Student: The target is a phosphate/phosphite/phosphonate ABC transporter substrate-binding protein from Sulfurimonadaceae: MKKALCYLVISYFFSMNLYAITLGVVPQQSPLKLMKVWAPIAQYLKKETGIDVTLKIESSITKFERVLYSGGYDIAYMNPYHYVVAHKKKGYLAKVKAHKNIVGILVTRKDSAIQTTQDCKNKIFLFPAPNAFAATLVTKYELLKFFNIELNEEKKFLYVNSHDSVYKGVARGIGDVGGGIERTFENLNDKVTKNSLNILYKTKGYPSHPFAFKPSLKEETIKKMSKAILNMPNGLLNKLSIKKMIKTDDSQYNIIRDIATKLKMDKN

The starting binder is a nanobody: QLQLVESGGGLVQAGGSMRLSCAASRNITNYVVGWHRQAPGKQRELVAKIYGSFIGYADSVKGRFTISRDNTKNTVYLQMNSLKVEDTAVYYCAAFEVNTGDMYWGQGTQVTVSS

A model of the two together, with the target as the first chain:
């Protein structure tokens, strides 16, 4: 009996030392900047739950997507489109999100003849990336749904690899209309470019980036981690530009599934 | 720093054809490369642009001008057919770096279309 109890205790400690929850984070900034923001969050989660958290940062969004869609993270923070794909492929479950909705924008030059969103018909669009949720997917969806402007052909738009390059490209005549988000537009360091542009259109609000959990995790682990994320201290929330975390669930993301269907996205 | 050198301009009769070349000092894969023109007394206007498989034209040249590239030579071409007197301008090669938004210009080449 004492030897059996000793083996159980040793096995328990060995299992605890080998058991780590991986946290994947969509790389919207350099790995160094992401580590600076997210390492303290991983440490907080360990402290609050007693569960080791290994932060996994990929060098690109494309690499992040490959790992996510193969089920390679236990917990992941991702854009809303990443979530609906990850749910479909691997059963990921959204549990917590920021309270504030995501809003996309369309920008034009102040000296442009474009005065209404309907005037964008037959104009050249710039977007930062095919996987940019607010700047690209949400703006394309509302252009199609509300204005019957379809951007599914390569000759109607191009990707310019960053939010700042979209704004500079519109200002410099590379495109007529740019898809973006308010935060990156307001934070544009090039004030001459910023002041040459108008916000032509703001989209409706859409559910924000969720923390989503692999369904194979123990329910107790999901509850502990979700509670810790929900109660994240203001100091950590401020680094994410989030005022408050709130509960969410998979059904809140049905509008995102409608976006994917309407845009005929071929990467299920 | 990216450098752009235009060539191929000159005098041509209306209805004629001309081919402009823009040689870049380095690989242009990450640039939107375009041709702009400035007619006397007018503002500079984008005529054609190319980036990957994306190609765009101004309405005034659509069907008459063709932009193409040869990435092995870091060169972009503008084939101009059915030239009109209104096409007379200085033609500039320009490159927009997609990662930074920085813009680079060549020195320009004169195209004169005589009636």
């Amino acid at each position: 009996m004492k030897k059996a109890l000793c083996y159980l205790v040793i096995s328990y400690f060995f299992s605890m030392n080998l058991y780590a929850i991986t946290l994947g984070v969509v790389p919207q900034q350099s790995p160094l900047k992401l580590m600076k923001v997210w390492a303290p969050i991983a440490q907080y989660l360990k402290k609050e739950t007693g569960i080791d958290v290994t932060l996994k940062i990929e060098s690109s969004i494309t690499k992040f997507e490959r790992v996510l869609y193969s089920g390679g993270y236990d917990i992941a923070y991702m854009n809303p489109y990443h979530y609906v794909v990850a749910h479909k492929k691997k059963g990921y479950l959204a549990k917590v999100k920021a309270h504030k909705n995501i809003v996309g924008i369309l920008v034009t030059r102040k000296d442009s003849a474009i005065q209404t969103t309907q005037d964008c018909k037959n104009k050249i669009f710039l977007f930062p990336a095919p996987n940019a949720f607010a700047a690209t997917l949400v703006t394309k969806y509302e252009l199609l749904k509300f204005f019957n402007i379809e951007l599914n052909e390569e000759k109607k738009f191009l990707y310019v690899n960053s939010h700042d390059s979209v704004y500079k490209g519109v200002a410099r005549g590379i495109g007529d209309v740019g898809g973006g988000i308010e935060r990156t537009f307001e934070n544009l360091n090039d004030k001459v470019t910023k002041n040459s542009l108008n916000i032509l259109y703001k989209t409706k609000g859409y559910p924000s980036h969720p923390f989503a959990f692999k369904p194979s995790l123990k329910e107790e682990t999901i509850k502990k981690m979700s509670k810790a994320i929900l109660n994240m201290p203001n100091g950590l929330l401020n680094k994410l530009s989030i005022k408050k975390m709130i509960k969410t669930d998979d059904s809140q993301y049905n509008i995102i599934r409608d976006i994917a269907t309407k845009l005929k996205m071929d990467k299920n | 720093q990216l450098q752009l050198v235009e060539s191929g301009g000159g005098l041509v009769q209306a209805g004629g054809s001309m081919r402009l070349s823009c040689a870049a000092s380095r690989n242009i894969t990450n640039y939107v490369v375009g041709w702009h023109r400035q007619a006397p007394g007018k503002q500079r206007e984008l005529v054609a642009k190319i980036y990957g498989s994306f190609i765009g034209y101004a309405d005034s040249v659509k069907g008459r001008f063709t932009i193409s590239r040869d990435n092995t030579k870091n060169t972009v071409y503008l084939q101009m057919n059915s030239l009109k007197v209104e096409d007379t301008a200085v033609y500039y090669c320009a490159a927009f770096e997609v990662n930074t938004g920085d813009m680079y210009w060549g020195q320009g080449t004169q195209v004169t279309v005589s009636s």

Where do they meet?

Tutor: The target site spans strand residues I124 and F157 to Y159, helix residues E154, K155, S165, K168, G169 and R172, and loop residues V160 to S162 and G173 to G175. Numbering runs sequentially along each chain, without an antibody scheme. All structures and binding effects here are computed rather than measured. Each mutant is built on, and compared with, the best design so far, called the template.

Student: How does Y51L+G101Y change affinity for the target?

Tutor: It probably lowers it sharply. In the template, Y51 of CDR2 grazes target Y159, while G101 of CDR3 makes backbone hydrogen bonds to target S165 and R172. The mutant cannot be placed reliably. Tyrosine may crowd that close backbone approach, though either change could be responsible.

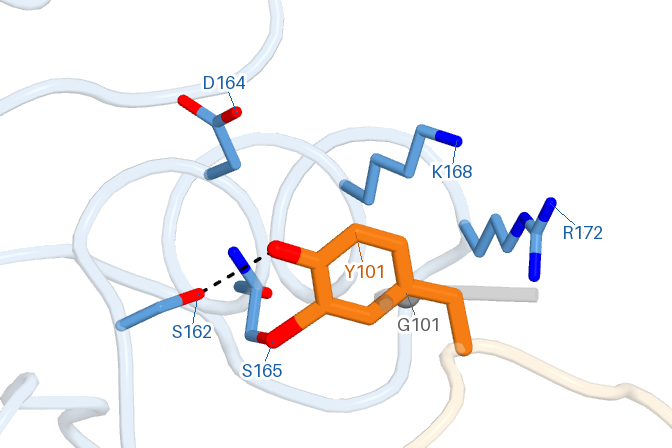
G101Y near target S165, K168 and R172, with the old residue gray, the new one orange and the target blue. Each close-up shows one of several predicted models, with close polar atoms joined by dashes; a bond that most other predictions lack is treated as absent in the text.

Student: Is S53I+E97A predicted to strengthen or weaken binding?

Tutor: It is predicted to weaken it. In CDR2, S53 hydrogen bonds to target E154, whereas isoleucine, lacking a hydroxyl, simply rests against E154 and K155. In CDR3, E97 brushes target S165, and alanine keeps no lasting contact. Either loss might matter.

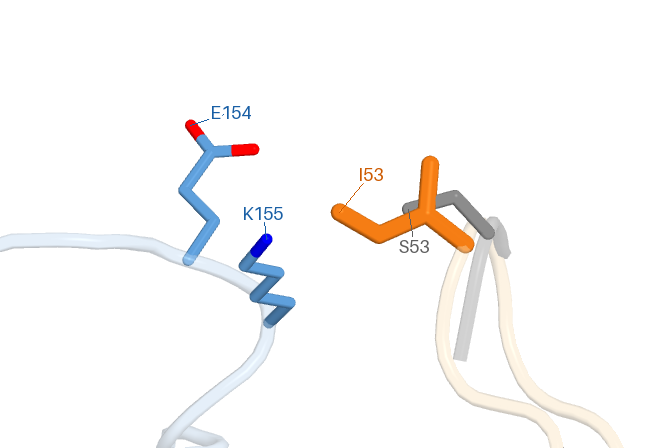
S53I beside target E154 and K155, with the old binder laid onto the new pose.

Student: Briefly, V32L and binding?

Tutor: The prediction is that it impairs it. Both valine and leucine at this CDR1 position lean on target I174, so the contacts don't explain the drop.

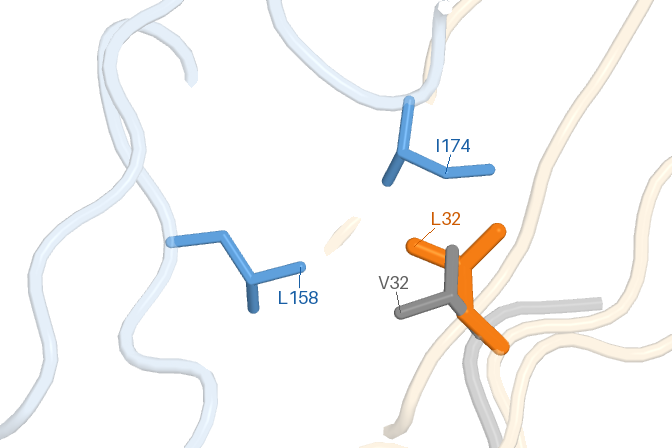
V32L with target L158 and I174.

Student: Does V98P+N99E reduce binding?

Tutor: Yes, predicted binding falls greatly. Both original CDR3 residues hydrogen bond through their backbones to target S165; V98 also touches target V160, and N99 bonds to target N161. The mutant has no dependable binding mode. Proline removes a backbone NH and restricts the loop, while glutamate replaces an amide with a longer, charged group, so either could disturb this network.

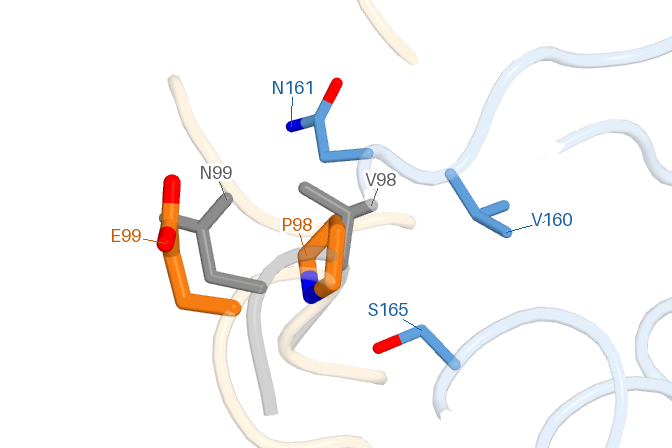
V98P+N99E near target V160, N161 and S165.

Student: What does Y51W+S53K do to affinity?

Tutor: It probably lowers it. Tryptophan trades a glancing contact with target Y159 for packing against L158. Lysine loses serine's hydrogen bond to target E154 and finds no stable partner, so a nearby opposite charge doesn't guarantee a salt bridge.

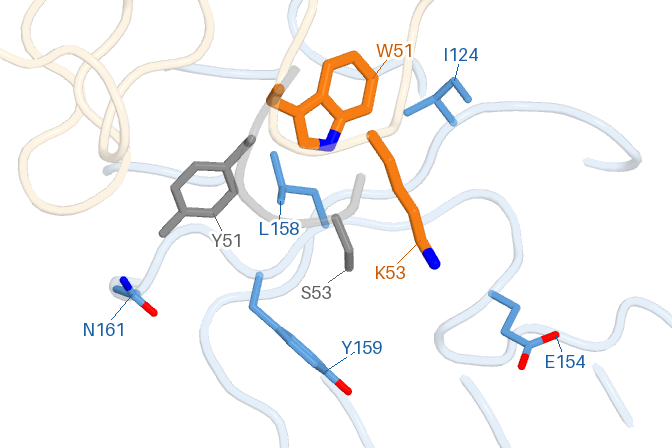
Y51W+S53K with target E154, L158 and Y159.

Student: Should I55E+F96I strengthen or weaken binding?

Tutor: It is predicted to weaken it severely. I55 in CDR2 has no persistent target contact, but F96 in CDR3 lies across target S165, K168, G169, R172 and I174. No convincing complex emerges for the mutant. Isoleucine may cover that surface poorly compared with a flat ring, although the added charge could also contribute.

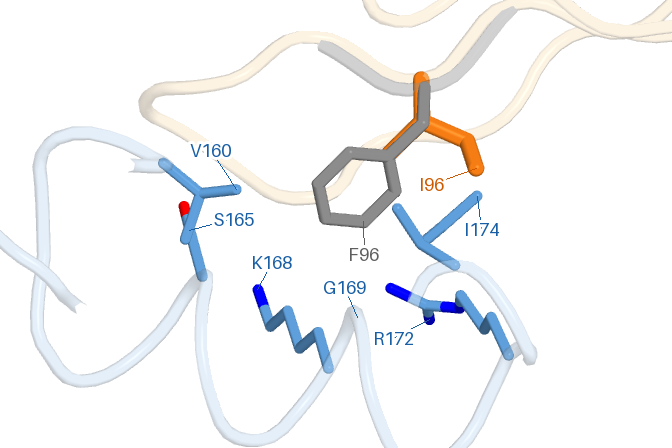
F96I laid onto the earlier design's pose, near target S165, K168, G169, R172 and I174.

Student: In short, F96Y+E97S and binding?

Tutor: It likely impairs it. Tyrosine hydrogen bonds to the backbone of target S165 and G169 and still packs against G169 and I174, but no longer against K168 or R172. Serine, like glutamate, only skims S165. The new bonds may not repay the lost packing, though the two changes aren't separated.

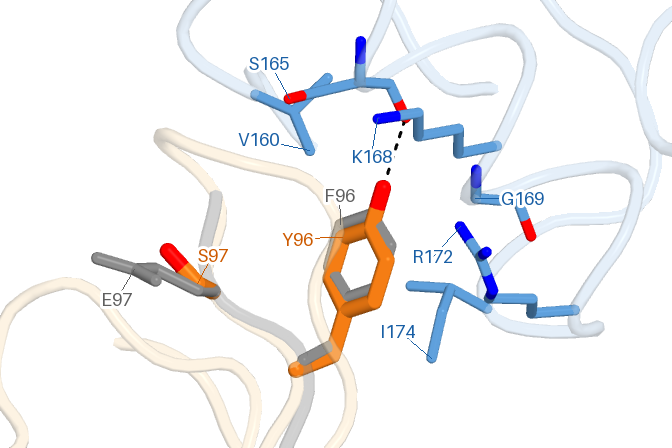
F96Y+E97S with target S165, K168, G169, R172 and I174.

Student: Does F54Y reduce binding?

Tutor: Yes, it is expected to. F54 in CDR2 nestles among target I124, E154, K155 and L158, while tyrosine retains only K155 and L158. Its hydroxyl plausibly fits poorly among hydrophobic side chains and the carbon stems of charged ones.

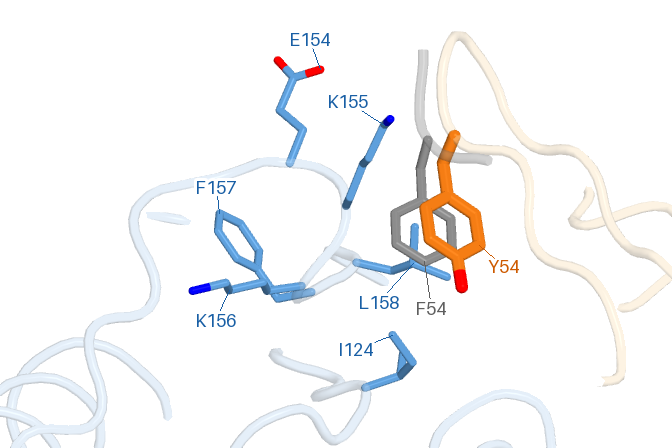
F54Y among target I124, E154, K155 and L158.

Student: How does F96N change affinity?

Tutor: It probably lowers it drastically. Phenylalanine covers the target helix around G169 and reaches I174; with asparagine, the binder's placement becomes uncertain. This change stands alone, suggesting that a small polar side chain cannot replace the broad ring over a surface that glycine leaves open.

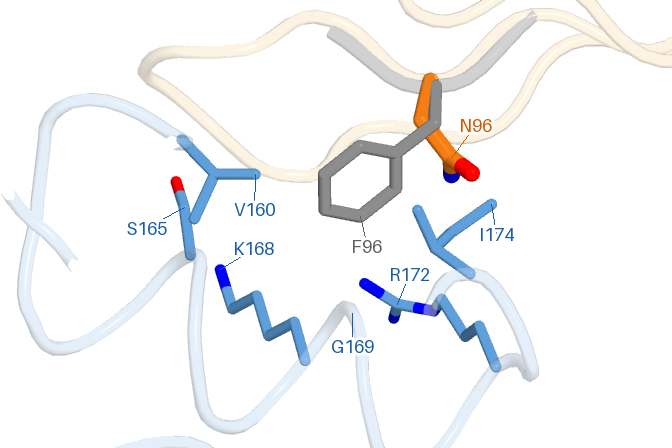
F96N laid onto the earlier design's pose, near target S165, G169, R172 and I174.

Student: Is K49F+E97N predicted to strengthen or weaken binding?

Tutor: Predicted binding is much weaker. K49 in CDR2 donates a hydrogen bond to the backbone of target I174, which phenylalanine's side chain cannot do, while E97 has only marginal contact with target S165. The mutant settles into no trustworthy arrangement. Losing lysine is a plausible cause, but isn't tested alone.

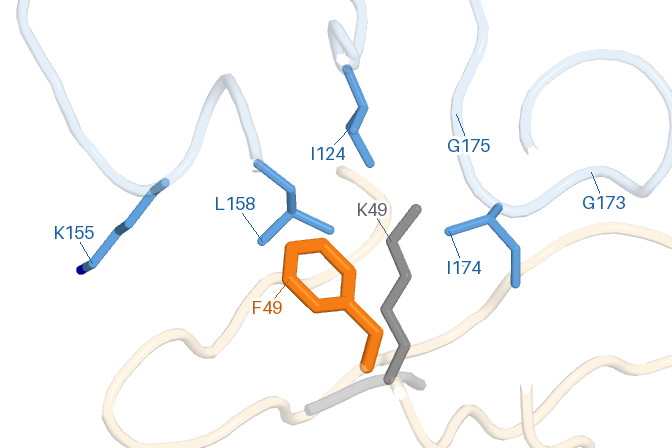
K49F near target G173, I174 and G175.

Student: Briefly, E97D and binding?

Tutor: It improves predicted binding, so this mutant becomes the template. Aspartate keeps the charge on a shorter side chain and, like glutamate, hardly meets target S165. Elsewhere, binder S53 loses its hydrogen bond to target E154. These contacts don't account for the gain.

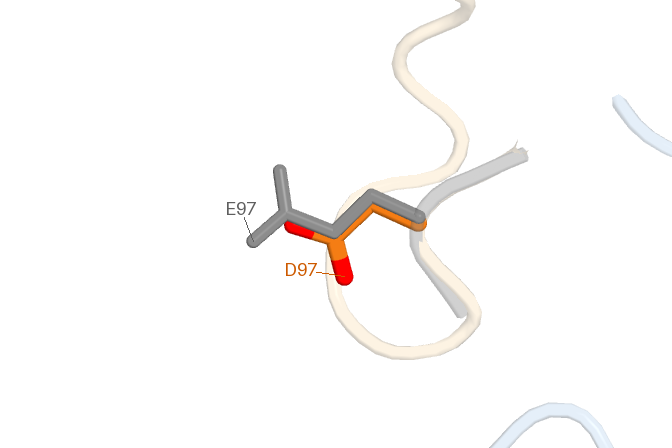
E97D, with no target residue close enough to be drawn.

Student: Does S53Y+F96Y reduce binding?

Tutor: Yes, modelled binding drops steeply. Binder position 53 goes from grazing target E154 to having no regular partner. Y96 again bonds to the backbone of target S165 and G169, but loses phenylalanine's contacts with V160 and K168, and binder M103 leaves target R172. Both mutants containing F96Y fare poorly, hinting that the hydroxyl is unwelcome, though neither isolates it.

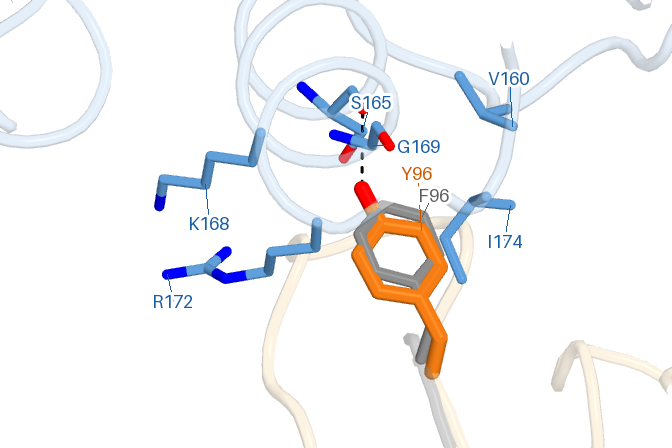
F96Y with target V160, S165, K168, G169 and R172.

Student: How does M103D affect affinity?

Tutor: It probably lowers it a great deal. M103 in CDR3 rests against target R172; aspartate keeps that contact and adds a salt bridge. However, binder G101 loses its backbone hydrogen bond to R172, and binder F96 loses touch with target V160. The new charge may draw the arginine away from a more useful arrangement.

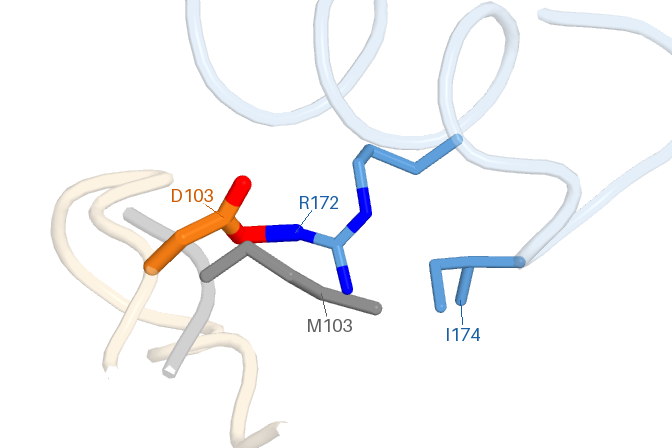
M103D beside target R172 and I174.

Student: Would D97Y+V98R strengthen or weaken binding?

Tutor: It is predicted to strengthen it, and both changes enter the template. R98 preserves valine's packing against target V160 and its backbone bond to S165, while adding hydrogen bonds to target N161 and the backbone of Y159. Position 97 still just brushes S165. Elsewhere, binder K49 and F54 gain packing with target I174 and F157 respectively, and binder T100 gains a backbone bond to S165. Arginine's long stem and polar tip seem suited here, but tyrosine may share the credit.

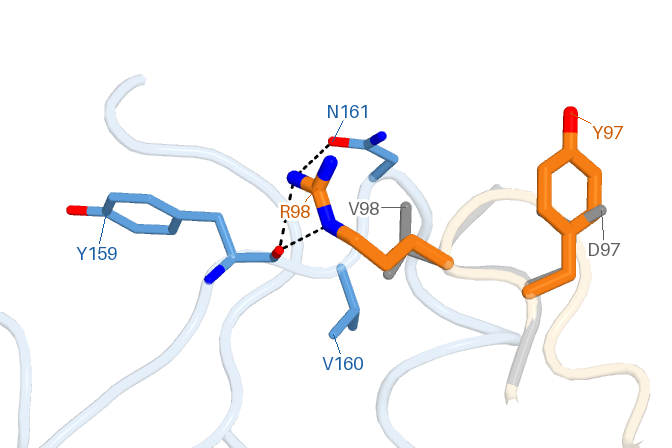
D97Y+V98R near target Y159, V160 and N161.

Student: Does S53K+G101D reduce binding?

Tutor: Yes, heavily, according to the prediction. In this template S53 again hydrogen bonds to target E154, and the backbone of G101 bonds to target S165 and R172. The mutant has no credible docking position. Both mutants that replace G101 behave this way, suggesting a need for glycine's size or flexibility, although each carries another change.

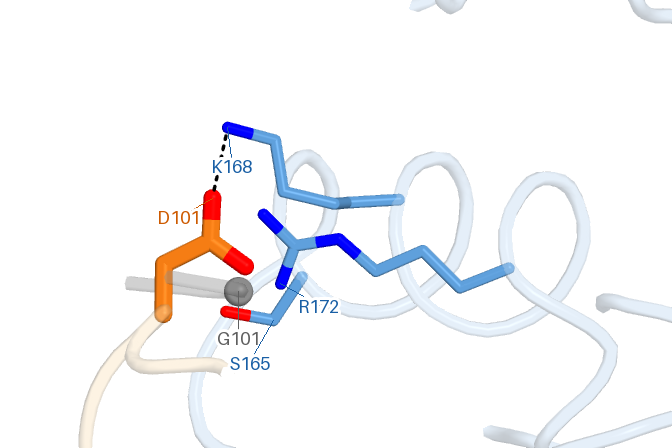
G101D near target S165, K168 and R172.

Student: Which design is best overall?

Tutor: The one carrying E97Y+V98R relative to the start, with a confidently modelled interface and better predicted binding: QLQLVESGGGLVQAGGSMRLSCAASRNITNYVVGWHRQAPGKQRELVAKIYGSFIGYADSVKGRFTISRDNTKNTVYLQMNSLKVEDTAVYYCAAFYRNTGDMYWGQGTQVTVSS

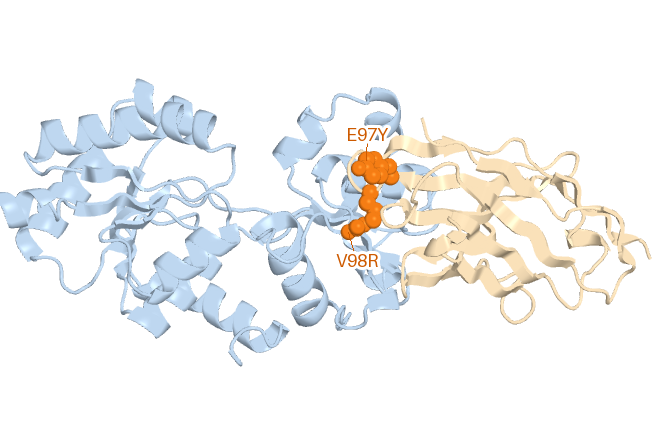
The final complex, with the target pale blue, the binder pale orange and the side chains that differ from the start as orange spheres.

Student: What does this target want from a binder?

Tutor: The predictions favor phenylalanine at binder position 96, over the target helix around G169, and at 54, against target I124 and L158. They prefer valine to leucine at 32, and methionine to aspartate at 103. Single changes support each of these.

With less certainty, since the evidence is paired, they favor lysine at 49 for the target backbone at I174, serine at 53 for target E154, and arginine at 98 alongside tyrosine at 97. They also favor keeping N99 and G101 in the CDR3 stretch whose backbone bonds to the target helix. Avoid a small polar residue at 96, and be wary of hydroxyls on those phenylalanines, proline at 98, a side chain at 101, or any new polar bond that costs existing packing and backbone contacts.